Building a Binder Step by Step Against 4-Hydroxy-3-Methylbut-2-Enyl Diphosphate Reductase

The target is 4-hydroxy-3-methylbut-2-enyl diphosphate reductase from a member of the Spirochaetota, an enzyme of isoprenoid precursor synthesis; the sequence used may be one domain of it. Every structure and every outcome below was computed, and none was measured in the laboratory.

Target sequence: MQIVRARILGMCMGVRRADELAHRAAEKAARSGRPVYSYGPLIHNPQAVADLESLGVHVLEPRAIESELDELPNLKDAIVIIRAHGASLAALSRLHVLGARIIDATCPRVIKSQGLARHYERLGWQVVLIGDPRHGEISGILGHTLNALVVDCPETALPLARSLRDKPCALIAQTTIRQEDYDAVIDIFQSYVKKMIAEKTICPATRERQQALAELSTQVDAVLVVGGKNSENTKRLYRSAIGFGLPSWHIETASELMPEMMRYNRIGITAGASTPDFIVDEIQEMLVRMAQSG

Starting binder: NEDIEDDLYKALFEAYDEKDMEENEFYKEYKIITRLIITKNEKGLKKLRKMSLEEFKKLFKKTDEEEDEEIDEFIKN

Modelled complex:
């Protein structure tokens, strides 16, 4: 059995930066006895979150801050790390009012999108975000505007573009959207809206990992796609692997490896942009042990 | 909602659009503006408004993983 890793896999630079900031905050807080939280899961990977929990960084659920429950957390002298997806202005303001010291681990590319969205709205443009309305990145960017709209596909974009014919529009994409989905929405807006700007906000990390997977698919007989089951970027890699016609599995940890995976002579490994290095390494080590036993 | 906030955003985005500002400098200034707004720090906003782009670059150059500490120091002063 050969195990082949995708040329580019796992944590992107923005996620790696956020993880490093959180580890440093945990070390500093331990020395000073200060509580440490992340505002939402720091990144979309349960194993990374569990690792940070073991170091004293606890997830502060956004609902706990936005709720009017009887017992809101006391965040005086607490360190609160803003997750890689970012947060709304309202969330940042509320954390400040509750006494938190904010460390902003928002990916620089997401901060750019937040700033551009606010910029165009203040200029009187209609901001249109292209992405998944349920994703934390989109909700965070929306929270830097008052009237931004969200589209996720050509079908939802068409009626909106027709209604916005005479309004200047600024289109800003979720950093992880597929280029093809983005282009399809842009083409629709170009067909109907008289004045528009389309900002280049798509992160190359997604394209790089998709391209590396395409290369990997020509070298292997099956593919393991490693990352959290709730990770959109990991799910997209999994769907791409299936689309190449290869036997493929989406797994989070080495405990999900199964004997049927061992039937293949060449097993490829790739991982979503939020998957820690140690998880990929553990899976590869387990594959080696399983191959030696059978 | 002050004219100062509008001036800061305008200066920031003009510098970005004219390519007088690198992405690292852009996102850092946006973070600082955001922090000053959410803390209602009018003195800090006025201080930042008076600062030229070159002064900003000098004050916030050589940043590393401690960007938030650098921002905190600016806000306090």
């Amino acid at each position: 059995m050969q195990i082949v890793r995708a040329r580019i896999l796992g944590m992107c630079m923005g996620v790696r930066r956020a993880d490093e900031l959180a580890h440093r905050a945990a070390e500093k807080a331990a020395r000073s006895g200060r509580p440490v939280y992340s505002y939402g899961p720091l990144i979309h990977n349960p194993q990374a979150v569990a690792d940070l929990e073991s170091l004293g960084v606890h997830v502060l659920e956004p609902r706990a801050i936005e709720s009017e429950l009887d017992e809101l957390p006391n965040l005086k002298d607490a360190i609160v790390i803003i997750r890689a997806h970012g947060a709304s202005l309202a969330a940042l303001s509320r954390l400040h009012v509750l006494g938190a010291r904010i460390i902003d681990a928002t990916c620089p590319r997401v901060i750019k999108s937040q700033g551009l969205a606010r910029h165009y709205e203040r200029l009187g443009w209609q901001v249109v975000l292209i992405g998944d309305p349920r994703h934390g990145e989109i909700s965070g960017i929306l929270g830097h505007t008052l009237n931004a709209l969200v589209v996720d596909c050509p079908e939802t974009a068409l009626p909106l573009a027709r209604s916005l014919r005479d309004k200047p529009c600024a289109l800003i994409a979720q950093t992880t959207i597929r280029q093809e989905d983005y282009d399809a929405v842009i083409d629709i807006f170009q067909s109907y809206v008289k004045k528009m700007i389309a900002e280049k906000t798509i992160c190359p990390a997604t394209r790089e990992r998709q391209q590396a997977l395409a290369e990997l698919s020509t070298q292997v007989d099956a593919v393991l796609v490693v990352g959290g089951k709730n990770s959109e970027n990991t799910k997209r890699l999994y769907r791409s692997a299936i689309g190449f016609g290869l036997p493929s599995w989406h797994i989070e940890t080495a405990s999900e490896l199964m004997p049927e995976m061992m039937r293949y002579n060449r097993i490829g490994i790739t991982a979503g942009a939020s998957t820690p290095d140690f998880i990929v390494d553990e899976i590869q080590e387990m594959l080696v042990r399983m191959a030696q036993s059978g | 909602n002050e004219d100062i906030e509008d001036d800061l955003y305008k200066a920031l985005f003009e510098a970005y659009d004219e390519k007088d500002m690198e992405e690292n400098e852009f996102y850092k200034e946006y973070k600082i503006i955001t922090r000053l707004i959410i803390t209602k720090n009018e003195k800090g906003l006025k201080k930042l408004r008076k600062m030229s782009l070159e002064e900003f670059k000098k004050l916030f150059k050589k940043t590393d993983e401690e960007e938030d500490e650098e921002i905190d120091e600016f806000i306090k002063n």

The starting binder is a small helical protein of 77 residues. Its first two helices were modelled against a helical surface of the target. From helix 1, binder Y9 sat on target R118 and R122, and binder F13 on target G115 and H119. From helix 2, binder Y27 and Y30 covered target I111, while T34, I38 and T39 reached target L89, L92, S93 and H96. A loop and helix 5 supplied acids: binder E67, E69 and D72 paired with target R17, K28 and R101. Much of this target surface is basic, and much of the binder is acidic.

In each step, mutations were made to the parent, the best design so far. A mutant replaced the parent only if it ranked better.

Step 1. The mutations were F13->H on helix 1 and T34->L on helix 2, and computed binding went down sharply. The parent was kept. In it, F13 lay against target G115 and H119, and T34 against target L89. With both changes, the model no longer placed the binder reliably. Histidine is smaller and more polar than phenylalanine, which may have weakened the nonpolar contact, but the pair cannot be separated here.

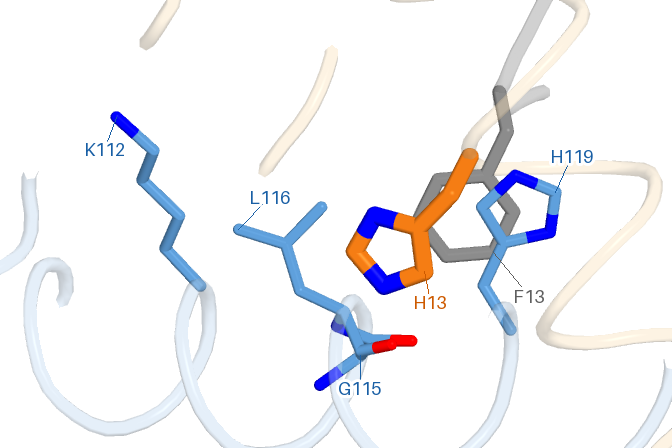
F13->H laid onto the parent's pose, with the old side chain in gray, the new one in orange, and target K112, G115, L116 and H119 in blue. In every panel, a dashed line is a polar contact in that particular model; a bond that most other predictions lack is treated as absent in the text.

Step 2. D17->Q on helix 1 and E23->Y on helix 2 were made together. The pair was predicted to destabilize the complex severely, so the parent stayed. Binder E23 had formed a salt bridge with target K112, while D17 only grazed target H119. No dependable pose came back for the double mutant. Tyrosine carries no negative charge to pair with K112, a likely part of the loss, though the share due to D17->Q is unknown.

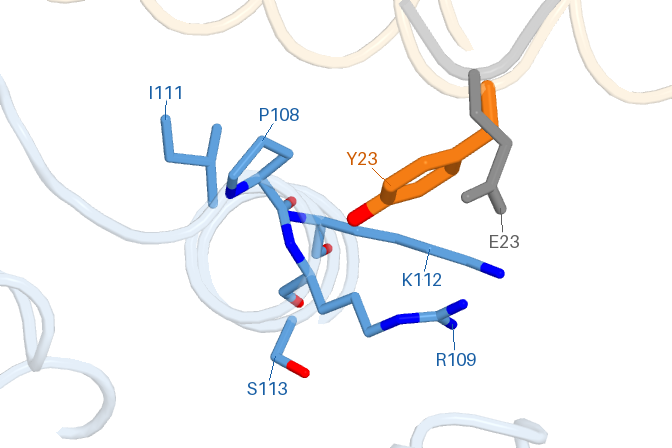
E23->Y laid onto the parent's pose, near target P108, R109, I111, K112 and S113.

Step 3. A single mutation, N24->E on helix 2, sent computed binding down by a large margin, and it was not carried forward. Binder N24 had no lasting contact with the target, yet the mutant's placement could not be trusted. The contacts do not explain this result. It is a reminder that a position away from the interface is not automatically free to change.

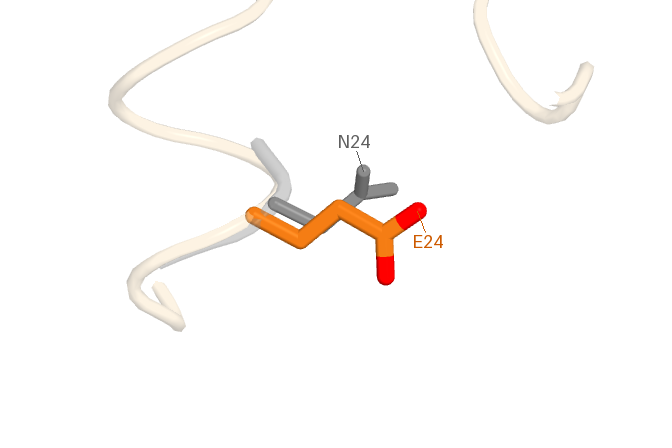
N24->E laid onto the parent's pose, where no target residue is close enough to be drawn.

Step 4. F13->H returned, this time with Y16->M, also on helix 1. Computed binding went down, and the parent was retained. Here a pose did emerge, but it had shifted. Binder H13 formed a hydrogen bond with target E199 in place of the old contact with G115 and H119. Binder M16 lost the hydrogen bond Y16 had made to target K112, and the salt bridge from E23 to K112 went too. Methionine lacks tyrosine's hydroxyl group, which may account for part of the decline.

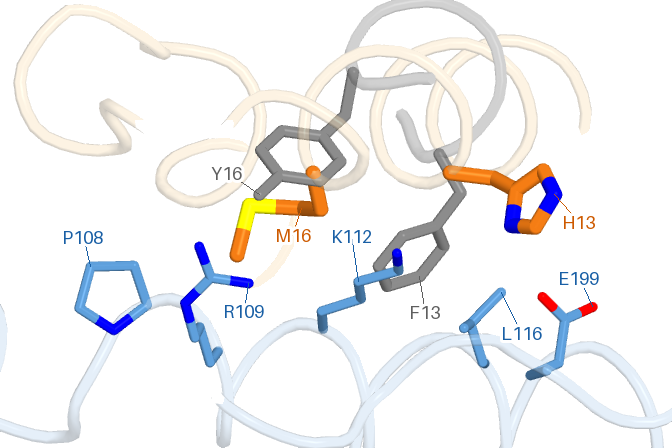
F13->H and Y16->M, with the old binder laid onto the new pose, near target P108, R109, K112, L116 and E199.

Step 5. Y30->S, on helix 2, was tested alone and was predicted to destabilize the complex very strongly. The parent did not change. Binder Y30 had touched five target residues, I111, Q114, G115, R118 and H144, and formed a hydrogen bond with H144. The serine version gave no reliable pose. Serine is polar but far too small to cover the same area, which probably explains much of the damage.

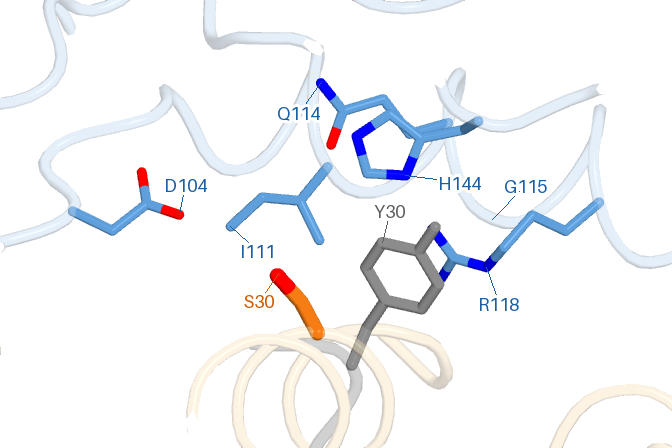
Y30->S, with target D104, I111, Q114, G115, R118 and H144.

Step 6. Two neighbors on helix 2 were mutated, Y30->E and K31->Y, and computed binding again went down steeply. Neither was kept. Binder K31 had rested against target D104 and I111, with its positive charge uncomfortably close to target R17. Removing that charge did not rescue the design, and the binder's placement became uncertain. Glutamate has no aromatic ring to replace Y30's broad contact, a plausible cause, although K31->Y may have contributed.

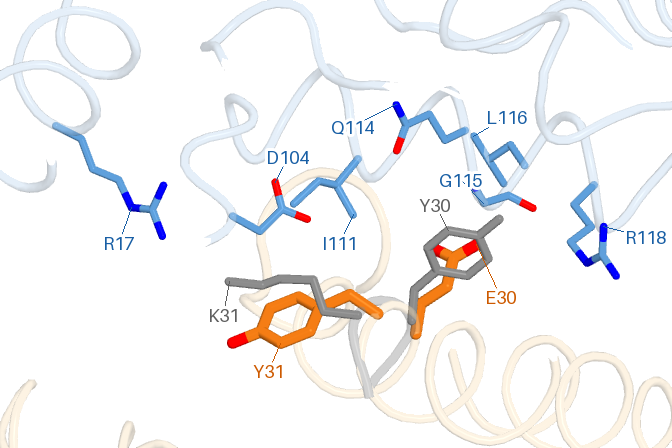
Y30->E and K31->Y laid onto the parent's pose, near target R17, D104, I111, Q114, G115, L116 and R118.

Step 7. E5->D on helix 1 was combined with D72->G on helix 5. The complex was predicted to be greatly destabilized, and the parent remained in place. Binder E5 had made only slight contact with target R118 and R122, whereas D72 held a salt bridge with target R101. The double mutant had no trustworthy pose. Glycine has no side chain with which to pair with R101, so that loss may matter, but neither mutation was tested alone.

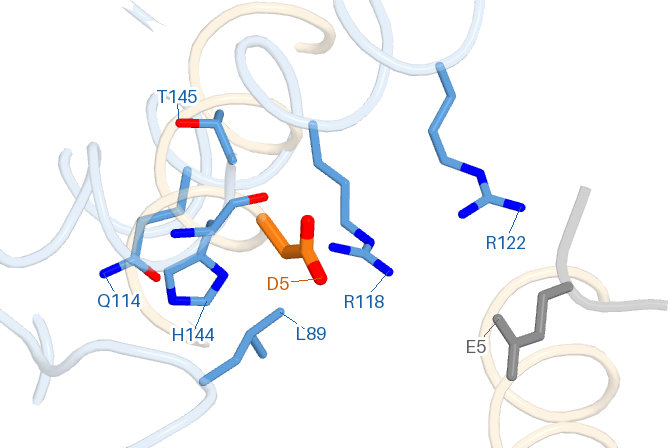
E5->D laid onto the parent's pose, near target L89, Q114, R118, R122, H144 and T145.

Step 8. R35->E, a charge reversal on helix 2, was made by itself. Computed binding went down drastically, and the arginine was kept. Binder R35 had lightly approached target I102 and D104. With glutamate there, the model lost its confidence in how the two proteins fit together. A negative side chain near the negative D104 would be expected to repel it, which fits the direction of the change.

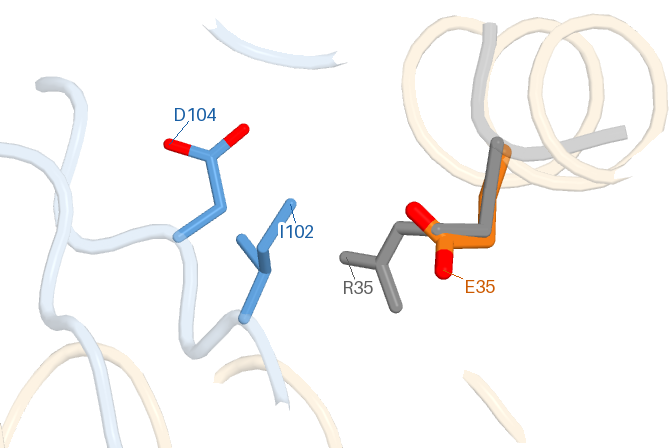
R35->E laid onto the parent's pose, near target I102 and D104.

Step 9. The next pair was Y16->L on helix 1 and R35->Y on helix 2. It was predicted to destabilize the complex by a wide margin, leaving the parent as before. Binder Y16 had a hydrogen bond to target K112, and R35 had its light contact with target I102 and D104. Neither replacement was placed with confidence. Leucine cannot make a side-chain hydrogen bond, one possible reason, but the pair hides which mutation did more harm.

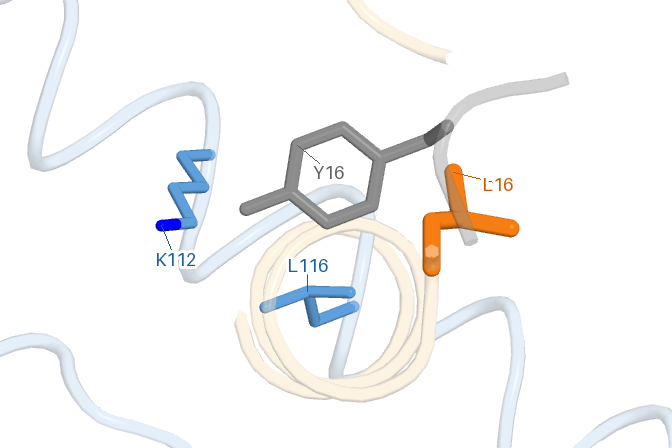
Y16->L laid onto the parent's pose, near target K112 and L116.

Step 10. D3->S on helix 1 was paired with Y27->A on helix 2. Computed binding went up, and both mutations were carried into a new parent. Binder residue 3 had no steady target contact before or after. Binder A27 still lay against target P108 and I111, as Y27 had. A small nonpolar side chain may be enough beside those two residues, but the contacts do not show where the gain came from, nor which mutation earned it.

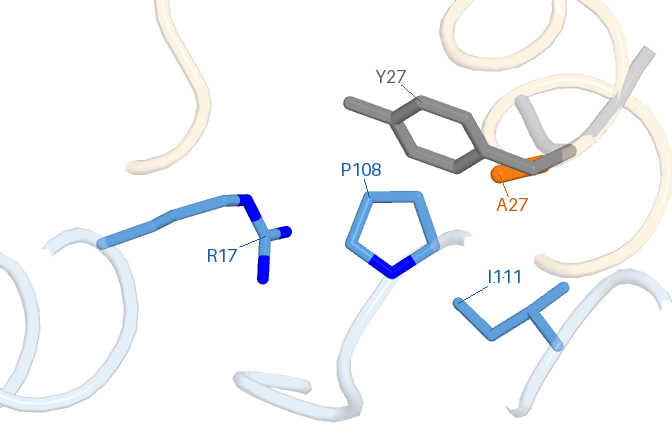
Y27->A, near target R17, P108 and I111.

Step 11. From this parent, A27->V on helix 2 was joined by D68->S on helix 5, and computed binding held level. The parent was not replaced. Binder V27 kept target P108 and I111 and added K112. Binder S68 traded contact with target I103 for a hydrogen bond to target R101. Elsewhere, binder E5 lost a salt bridge with target R118, and Y30 lost its contact with I111. These gains and losses may have roughly cancelled.

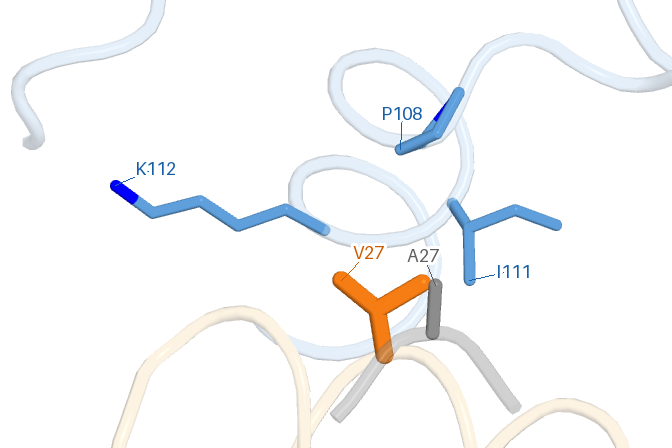
A27->V, near target P108, I111 and K112.

Step 12. E67->L, in the loop before helix 5, was tried alone and left computed binding about where it was. The mutation was not adopted. In this parent, binder E67 had no lasting target contact, and neither did L67. The one recorded loss was distant, the salt bridge from binder E5 to target R118. Since E67 was not engaged here, giving up its charge probably cost little.

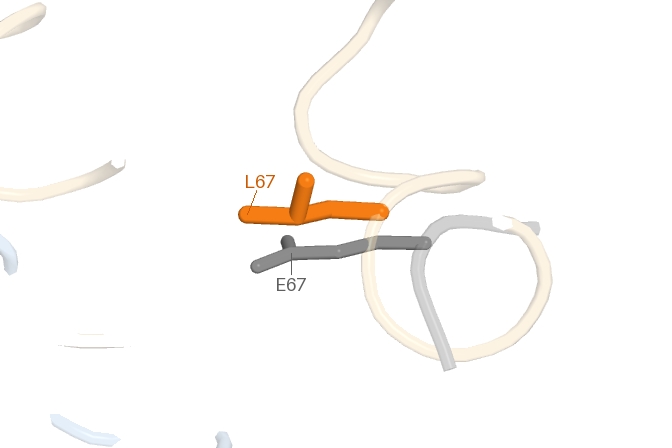
E67->L, where no target residue is close enough to be drawn.

Step 13. R35->F on helix 2 and D68->I on helix 5 were introduced together, with no appreciable change in computed binding. The parent carried on. The side chain of binder R35 had a hydrogen bond to the backbone of target I102, and F35 made no steady contact. Binder I68, however, still rested on target I103, as D68 had. Isoleucine's nonpolar side chain suits that neighbor, which may have helped offset the lost hydrogen bond.

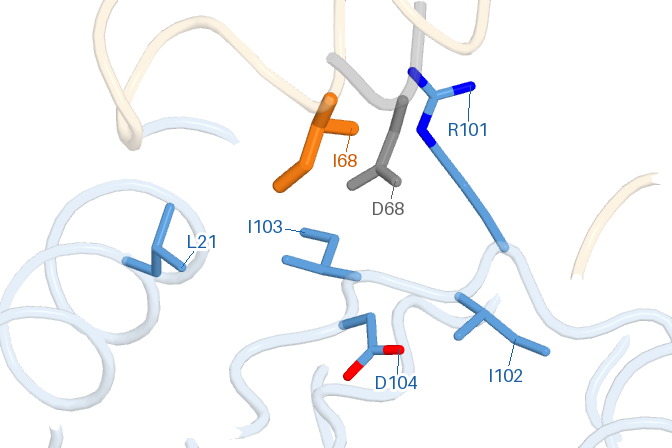
D68->I, near target L21, R101, I102, I103 and D104.

Step 14. F13->S on helix 1 was combined with D68->K on helix 5, and computed binding went down heavily. Neither mutation was retained. Binder F13 now covered target G115, L116 and H119, while D68 touched target I103. The double mutant had no believable pose. Serine is too small and polar to stand in for phenylalanine, a likely contributor, but this pair does not reveal how much the lysine added.

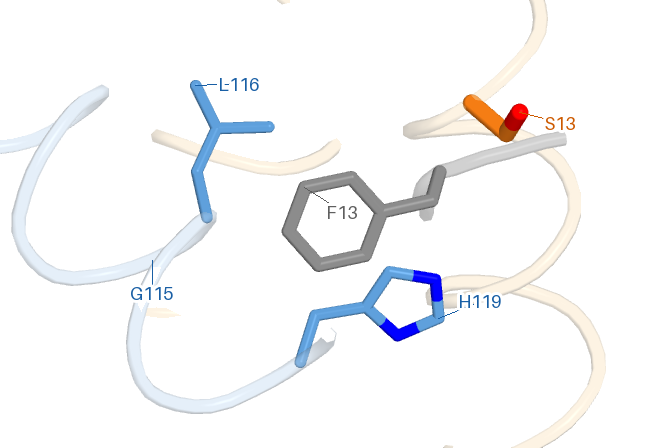
F13->S laid onto the parent's pose, near target G115, L116 and H119.

Step 15. A lone mutation, E65->Y in the loop before helix 5, was predicted to stabilize the complex, and it joined D3->S and Y27->A in the new parent. Binder E65 had held a salt bridge with target R24, yet Y65 had no steady contact at all. The changes lay elsewhere. Binder Y16 gained a hydrogen bond to target E199, D17 met H119 and F26 met L116, while E5 lost its salt bridge with R118, Y9 its contact with R122 and T34 its contact with L89. The gain may come from this rearrangement; Y65's own contacts do not explain it.

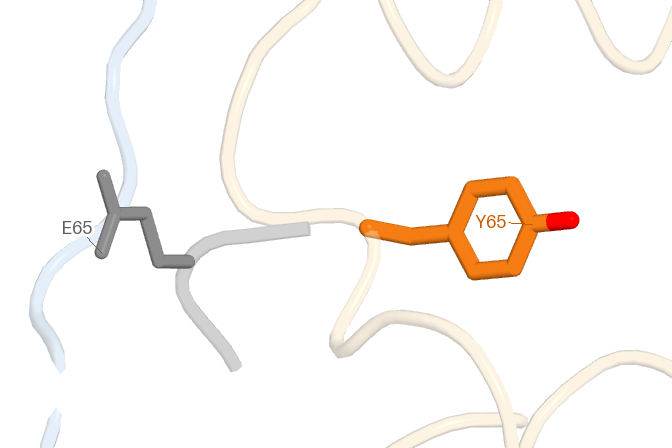
E65->Y, with the old binder laid onto the new pose, where no target residue is close enough to be drawn.

Step 16. D68->K on helix 5 was now tested alone. Computed binding went down, and the aspartate stayed. In this parent, the side chain of binder D68 had a hydrogen bond to the backbone of target I102, and the two backbones shared another. Both vanished with lysine, which lay against target R101 and I103 instead. Binder D17, R35 and E67 also lost contacts, although Y65 gained one with target R17. Placing a positive lysine beside the positive R101 is probably unfavorable.

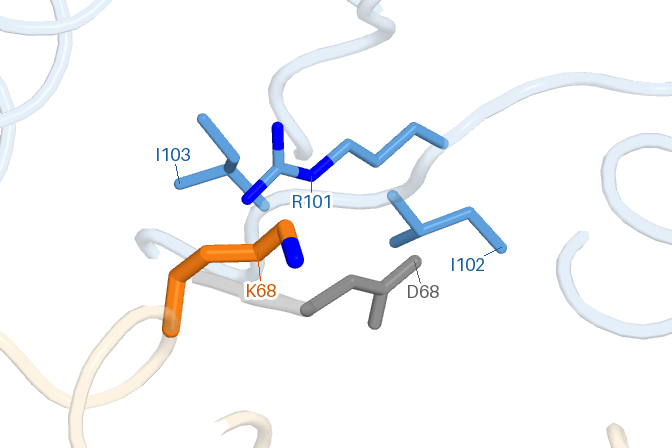
D68->K, with the old binder laid onto the new pose, near target R101, I102 and I103.

Step 17. D68->K was repeated with R35->Y on helix 2, and the pair was predicted to destabilize the complex. The parent was unchanged. Binder Y35 lost R35's contact with target I102, and K68 again lost both hydrogen bonds there, keeping only R101. A new salt bridge from binder D64 to target R17 did not make up the difference. The like charges of K68 and R101 again offer a reason, but the effect of Y35 remains unclear.

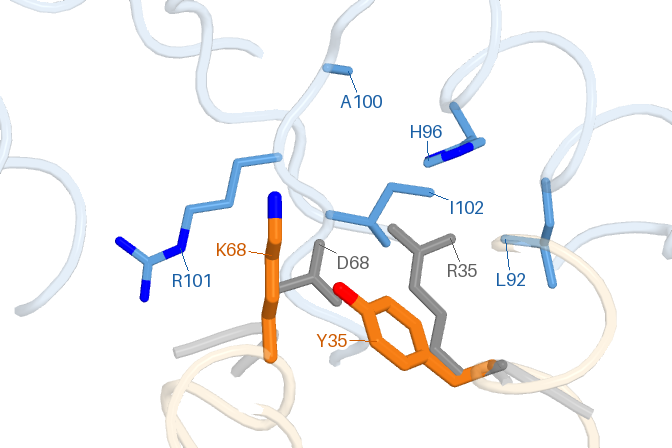
D68->K and R35->Y, near target L92, H96, A100, R101 and I102.

The best design overall was therefore the parent from step 15, which carries D3->S, Y27->A and E65->Y. It ranked far above the starting binder in the predictions.

Final binder: NESIEDDLYKALFEAYDEKDMEENEFAKEYKIITRLIITKNEKGLKKLRKMSLEEFKKLFKKTDYEEDEEIDEFIKN

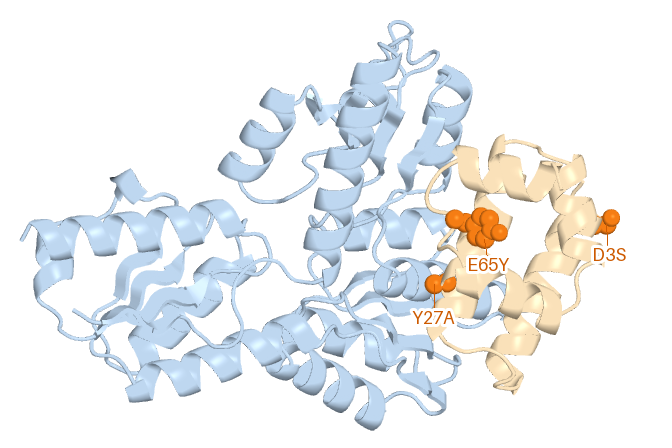
The whole final complex, with the target in pale blue, the binder in pale orange, and the side chains that differ from the start as orange spheres.

What does this target want from a binder? Along its helical surface, the predictions favor aromatic side chains at binder positions 13 and 30. Y30 has the clearer case, because serine alone was severely damaging. F13 was never changed alone, but histidine and serine both appeared only in designs that fell. Tyrosine at 16 also looks worth keeping, with the same caution about paired mutations. At position 27, against target P108 and I111, a small nonpolar residue is favored, and alanine and valine look interchangeable.

The basic residues of the target favor acids opposite them. In the final model, binder E23 pairs with K112, D6 with R122, E66 with R17, E67 and E69 with K28, and D72 with R101. The support is mostly structural, since E23 and D72 were changed only alongside other residues. E67 tolerated leucine in an earlier parent, where it touched nothing, so its importance in the final design is untested.

Near target strand residues R101 to D104, charge is the main concern. The predictions argue against a negative side chain at binder position 35 and against lysine at 68. Serine and isoleucine at 68 were tolerated in pairs, so an acid there is favored but not strictly required. Tyrosine at 65 is favored, for reasons the contacts leave open, and N24 is best left alone even though it touches nothing. Whether any of these designs truly binds remains unknown.